# Exploring replacements in a minibinder for an exonuclease domain

The target is a single-stranded-DNA-specific exonuclease C-terminal domain-containing protein.

Target sequence: MFDYRGIRDPARWLPMIPDQAQFIAFSEEAIQHFAPFFKNIPIALIGRDELHPSFSIVLLDMPSAEEQLKQVMEKTLAGRVYLHLHVHDSMYFEKMPDRQQFGWYYSFLKKRETFDLHNQIDMLSKHKGWKKDVIKFMTKVFYELEFVTLENGKVTMLTSAGKRDLAEAPSYKKRQQQIKLEELLLYAPYQDLKKVFDSLRETEAVEEEKLWT

Starting binder sequence: GFTKKEQDEIKFQYDKLNAFRKEAELQHYITYEKLGEGDRKALDKAFEKFQPDVLDPLFIVLSKLKAIIELQ

A model of the two together, with the target as the first chain:
Amino acid sequence: MFDYRGIRDPARWLPMIPDQAQFIAFSEEAIQHFAPFFKNIPIALIGRDELHPSFSIVLLDMPSAEEQLKQVMEKTLAGRVYLHLHVHDSMYFEKMPDRQQFGWYYSFLKKRETFDLHNQIDMLSKHKGWKKDVIKFMTKVFYELEFVTLENGKVTMLTSAGKRDLAEAPSYKKRQQQIKLEELLLYAPYQDLKKVFDSLRETEAVEEEKLWT
Amino acid sequence: GFTKKEQDEIKFQYDKLNAFRKEAELQHYITYEKLGEGDRKALDKAFEKFQPDVLDPLFIVLSKLKAIIELQ
Repeated sequence: MFDYRGIRDPARWLPMIPDQAQFIAFSEEAIQHFAPFFKNIPIALIGRDELHPSFSIVLLDMPSAEEQLKQVMEKTLAGRVYLHLHVHDSMYFEKMPDRQQFGWYYSFLKKRETFDLHNQIDMLSKHKGWKKDVIKFMTKVFYELEFVTLENGKVTMLTSAGKRDLAEAPSYKKRQQQIKLEELLLYAPYQDLKKVFDSLRETEAVEEEKLWT
Repeated sequence: GFTKKEQDEIKFQYDKLNAFRKEAELQHYITYEKLGEGDRKALDKAFEKFQPDVLDPLFIVLSKLKAIIELQ
């Protein structure tokens, strides 16, 4: 396993990649990000493009789920693994907004009934010391839970909303999963990262061996 | 090829550099949250050079040395 997580500029690690390698993206966003660096070099999108089972792999970005990583490792047992693991919007250090942040924002919206998010997000961000993306994230969670509606950049509180767990929101689950994956793959020490990848390859190699014995 | 002592030193320096990068990113994040918008731009400008001028070159060297160990 070849760990290039610490090298941010792709032009600096590209020369270290063997000729028989395939560049793998887990998302369309990664394809757009890497296109300027990879002129005439194809990028394979997981779920759309076929993988070459004998080629080494270069993981350009973070998977969205552990299952995506397992699928790649299953199809590429013979190849060496090169890791870049680009992340578009890292959430590891910011984490999930805590219960008090969600609670305050809910109460703020409830008191106002309608909040002009489009025109007033900068003021709210400055007042609370929250990044605008955090405010947008919490708003999206409330929208998904049907606590609010969004119309013309205005957030309107719904009176019919029951009590619901924040983890029922798809965006909340997605952020939670991304934070876990960043910890496991992006920010883990090399030996812990190597154990994850060796375990995936070791399990598949044992299953392959059983087929031929 | 590298001796066992040399291999152990390379692995130690890589892990040390990786821990330093993680700590630097944490301190950048903490400091960034405390700053106003103008000071945030100045911090980002300073970090703009730190990654390509310091971290990337160090990681390139250590990653090449680790790759030699992996191929032996």

Every structure and every effect on binding described here comes from calculation, not from experiment.

## Design 1

What does K11I, in the binder's first helix, do?

Prediction: The calculation strongly favors it over the start, making it the running best. Binder Lys11 has no stable partner, whereas isoleucine rests against target Tyr190 and Gln191. Binder Asp15 and Asn18 also gain hydrogen bonds to the nearby target backbone, while binder Tyr14 loses one to the backbone of target Asp3. A hydrophobic side chain probably helps seat the helix against this patch.

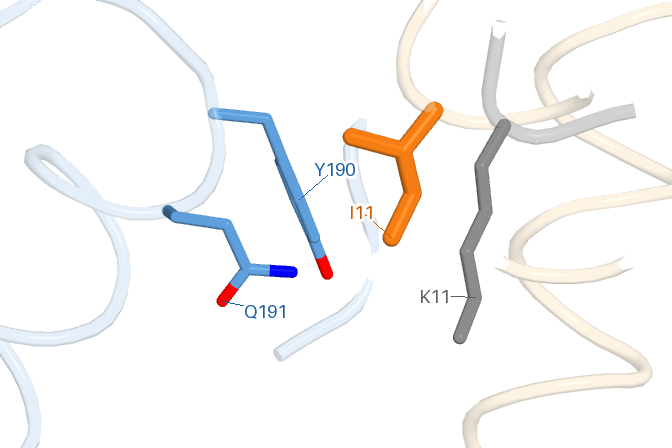
K11I, with the old side chain gray, the new one orange, and target Tyr190 and Gln191 blue. Each close-up shows one of several predicted models, with close polar atoms joined by dashes; some don't hold up in repeat predictions, and the text doesn't count them.

## Design 2

How does E25L, further along the first helix, fare?

Prediction: It is strongly disfavored, so Glu25 stays. This binder glutamate forms a salt bridge with target Arg8, touches Phe93 and hydrogen-bonds to Tyr187. With leucine, the binder cannot be placed reliably, so its new contacts are unknown. Losing a polar group able to hydrogen-bond is a plausible cause.

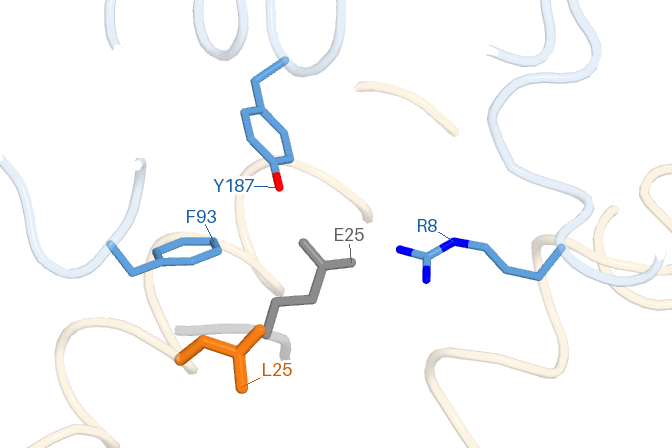
E25L overlaid on the earlier design's pose, with target Arg8, Phe93 and Tyr187.

## Design 3

What happens with K66L in the binder's second helix?

Prediction: This design is favored and becomes the running best. Binder Lys66 forms a salt bridge with target Asp3 but sits near the positive Arg5. Leucine sheds both charge interactions and keeps the contact with target Tyr190, while binder Tyr14 gains contact with that ring and a hydrogen bond to target Arg5. Nonpolar packing and relief from repulsion may outweigh the lost bridge.

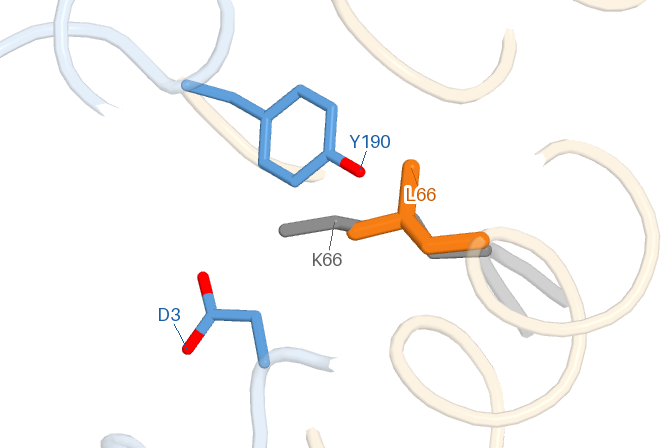
K66L beside target Asp3 and Tyr190.

## Design 4

Does E33N, in the first helix, make a difference?

Prediction: The calculation is indifferent, and the binder keeps Glu33. Glutamate pairs with target Lys131 but lies near the negative Glu94, while asparagine only grazes them. Losing an attraction and a repulsion together may cancel out.

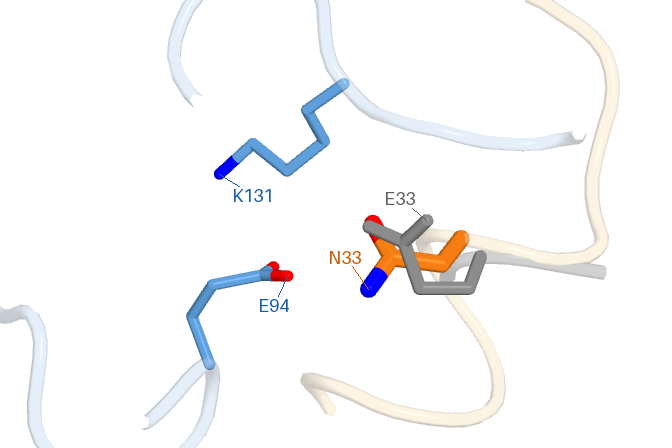
E33N near target Glu94 and Lys131.

## Design 5

How does the calculation judge P52L in the second helix?

Prediction: It favors the replacement, which joins K11I and K66L in the running best. The backbone hydrogen bond to target Arg12 persists, and leucine adds packing against target Arg8 and Asp9. Binder Glu48 gains a salt bridge to that Arg8, though binder Gln51 loses its hydrogen bond to target Gly6. The added packing may explain the gain, and removing proline may also ease strain in the helix.

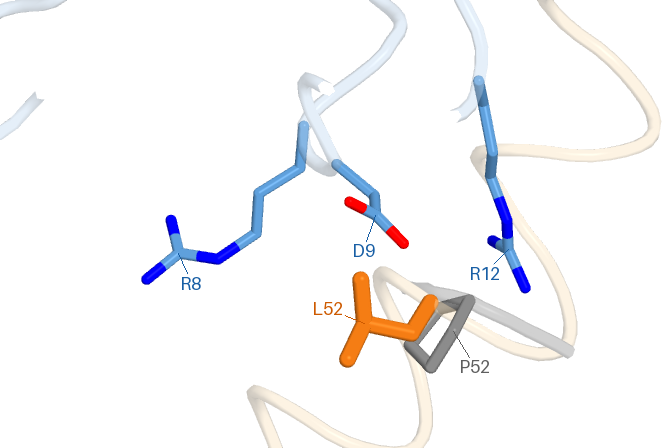
P52L with target Arg8, Asp9 and Arg12.

## Design 6

What follows from E48Y, a turn earlier in that helix?

Prediction: The result is about level with the running best, which keeps Glu48. Tyrosine gives up the salt bridge to target Arg8 and finds no lasting contact of its own, suggesting that the bridge contributes little.

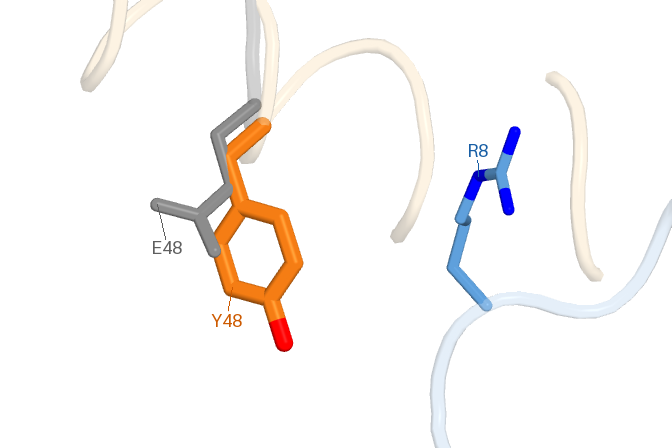
E48Y and target Arg8.

## Design 7

What if L26K puts a charge into the first helix?

Prediction: Neither version is preferred, so binder Leu26 remains. Both side chains lie against target Phe93, with lysine's hydrocarbon stem presumably standing in for leucine. Hydrogen bonds shift elsewhere without a net effect.

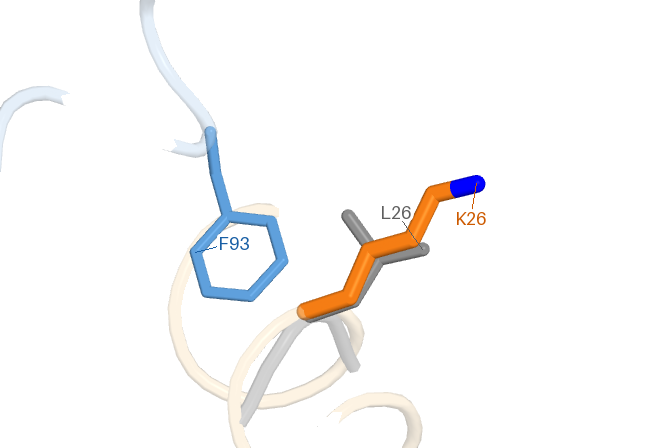
L26K beside target Phe93.

## Design 8

Does the shape change in I11L matter to the first helix?

Prediction: It comes out roughly even, and binder Ile11 is retained. Leucine meets target Tyr190 and Gln191 as isoleucine does, so this patch seems insensitive to where the side chain branches.

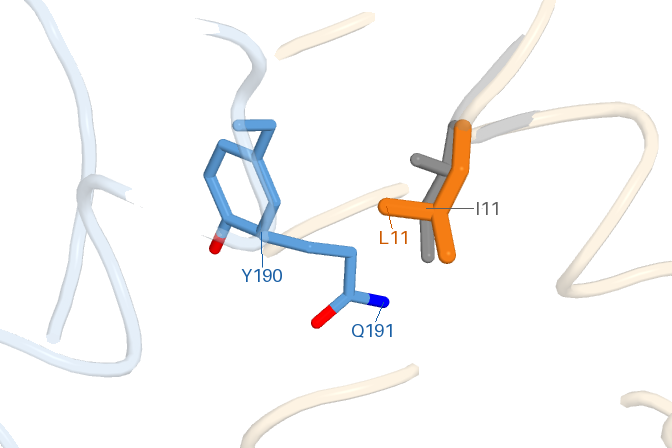
I11L with target Tyr190 and Gln191.

## Design 9

How does E70Q, near the binder's C-terminus, compare?

Prediction: Neither favored nor disfavored, it is not carried forward. Like glutamate, glutamine touches target Met1 and Phe2 and hydrogen-bonds to the Met1 backbone. It trades a salt bridge with target Lys194 for a hydrogen bond to Tyr190, so the charge appears dispensable.

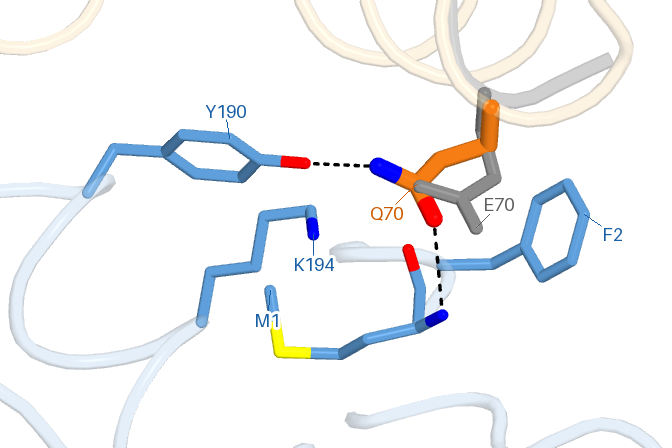
E70Q among target Met1, Phe2, Tyr190 and Lys194.

## Design 10

What comes of removing a first-helix hydroxyl with Y29F?

Prediction: Little changes, and binder Tyr29 stays. Phenylalanine loses the hydrogen bond to target Glu94 but still sits against Phe93 and Glu94. Whatever this position contributes probably comes from the ring.

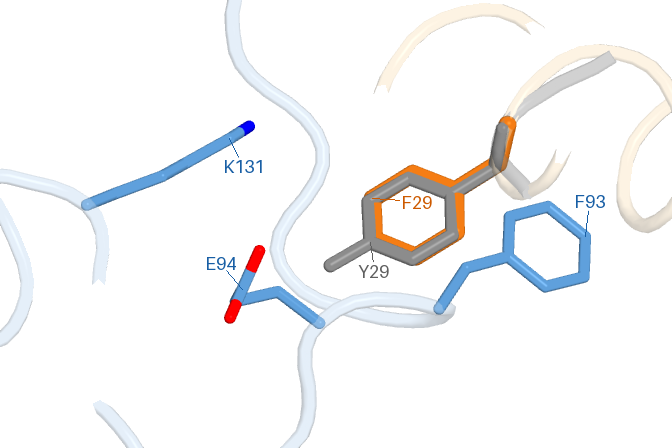
Y29F with target Phe93, Glu94 and Lys131.

## Design 11

How does the first helix take E25Q?

Prediction: The calculation rates it about the same, leaving binder Glu25 in place. Both residues touch target Phe93 and hydrogen-bond to Tyr187, and the earlier salt bridge to Arg8 is already absent in the running best. Set beside E25L, this suggests that hydrogen bonding matters more here than charge.

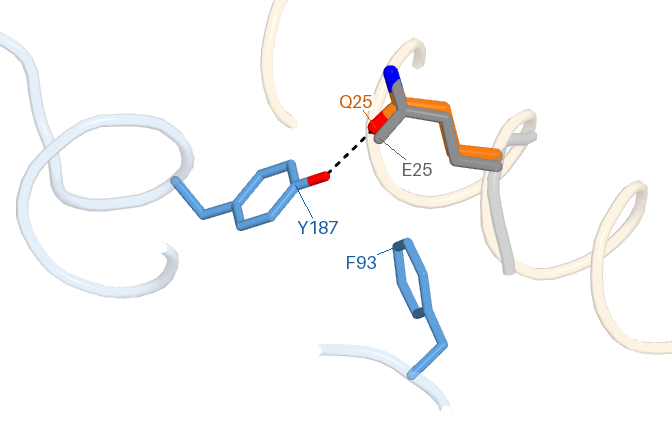
E25Q beside target Phe93 and Tyr187.

## Design 12

What is the effect of Q51R in the second helix?

Prediction: No clear preference emerges, so binder Gln51 is kept. Arginine preserves the contact with target Arg8 while bringing like charges together. These flexible side chains may be able to limit the repulsion.

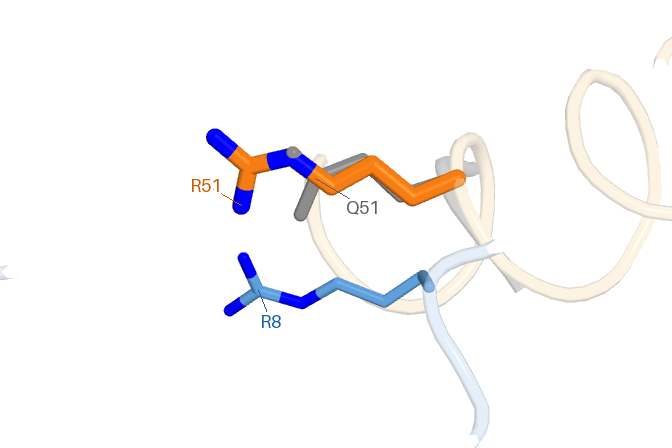
Q51R next to target Arg8.

## Design 13

What happens when F59T shrinks a second-helix side chain?

Prediction: The designs roughly tie, and binder Phe59 remains. Phenylalanine touches target Gly6, while threonine touches both Gly6 and Ile7. Elsewhere, hydrogen bonds to target Arg5 and the Leu186 backbone disappear. The contacts do not clearly explain why this costs so little.

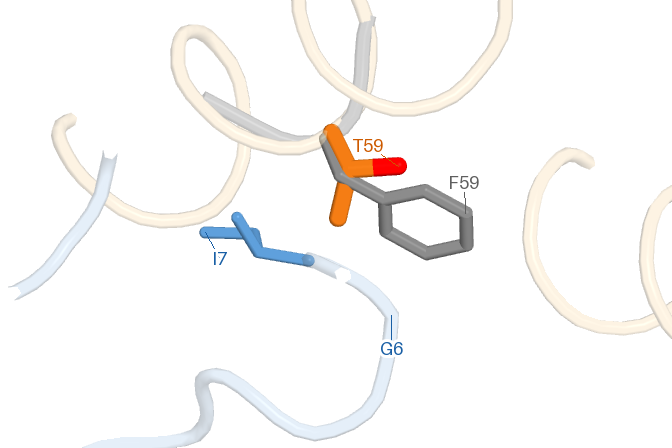
F59T with target Gly6 and Ile7.

## Design 14

Does the added bulk of L26W in the first helix count?

Prediction: The calculation leans neither way, and the binder keeps Leu26. Tryptophan rests against target Phe93, as leucine and lysine do, and its larger ring system reaches no new partner.

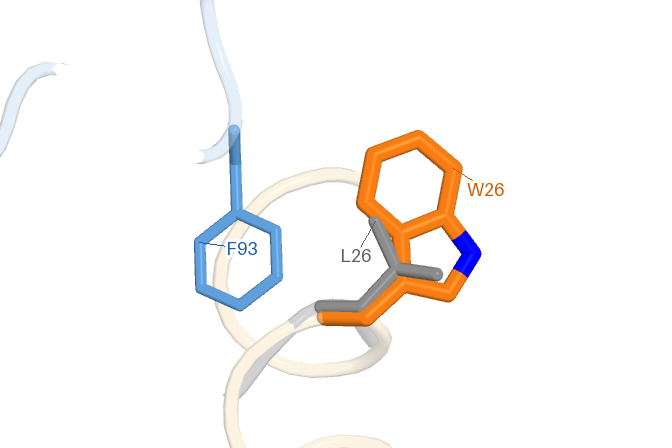
L26W beside target Phe93.

## Design 15

What does lengthening a first-helix amide with N18Q do?

Prediction: The outcome is essentially unchanged, so binder Asn18 stays. Asparagine hydrogen-bonds to the backbone of target Leu186, whereas glutamine merely brushes Arg5 and Gly6. That bond may be minor, or offset by a new one between binder Glu70 and target Tyr190.

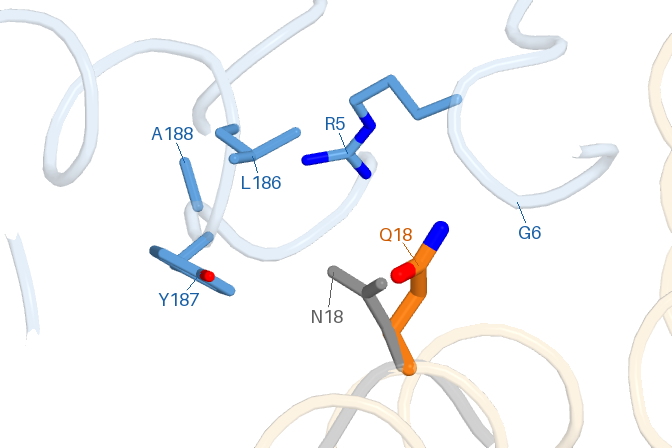
N18Q among target Arg5, Gly6, Leu186, Tyr187 and Ala188.

## Design 16

How does I11M fare in the first helix?

Prediction: It is on a par with the running best, which retains Ile11. Methionine covers the same target residues, Tyr190 and Gln191, with some hydrogen bonds rearranged elsewhere. Hydrophobic character again seems more important than exact shape.

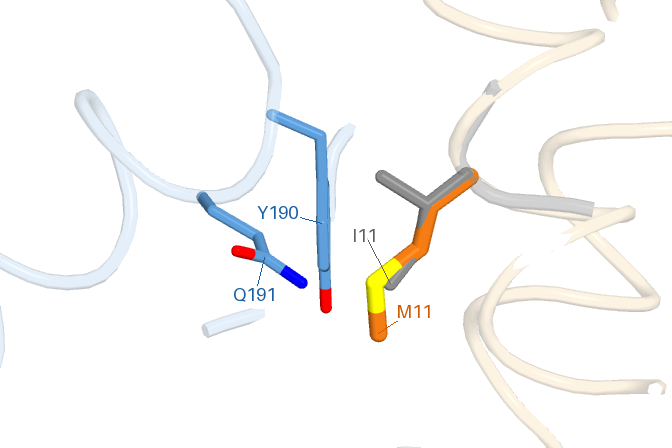
I11M with target Tyr190 and Gln191.

## The overall best and what this target wants

The best design carries K11I + P52L + K66L. The calculation strongly favors it over the start, and its interface is modelled with confidence.

Final binder sequence: GFTKKEQDEIIFQYDKLNAFRKEAELQHYITYEKLGEGDRKALDKAFEKFQLDVLDPLFIVLSKLLAIIELQ

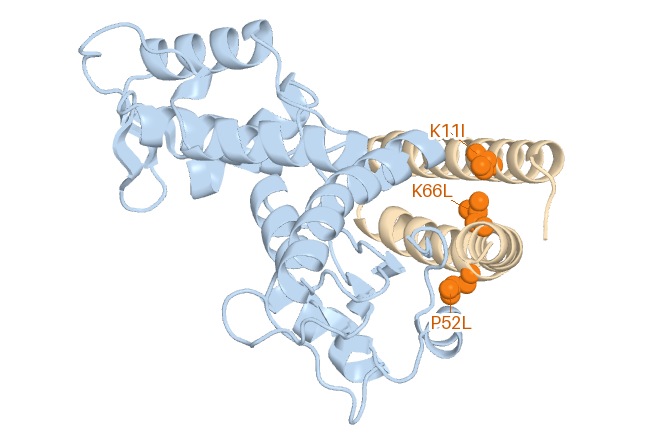
The final complex, with the target pale blue, the binder pale orange and the side chains that differ from the start as orange spheres.

The predictions favor hydrophobic side chains around target Tyr190: isoleucine, leucine or methionine at binder position 11, and leucine at 66. They also favor leucine at binder position 52, against target Arg8 and Asp9. At binder position 25 they prefer glutamate or glutamine, either of which can hydrogen-bond to target Tyr187.

The modelled interface also includes binder Lys22 against target Tyr92, binder Asp56 and Ile60 against target Ile7 and Arg12, and binder Ala67 and Leu71 against target Phe2, although no replacement tests their importance. Binder positions 18, 26, 29, 33, 48, 51, 59 and 70 tolerate the replacements tried, and individual salt bridges seem to add little to predicted binding.

The choices to avoid, by these predictions, are lysine at binder position 11 or 66, proline at 52 and leucine at 25.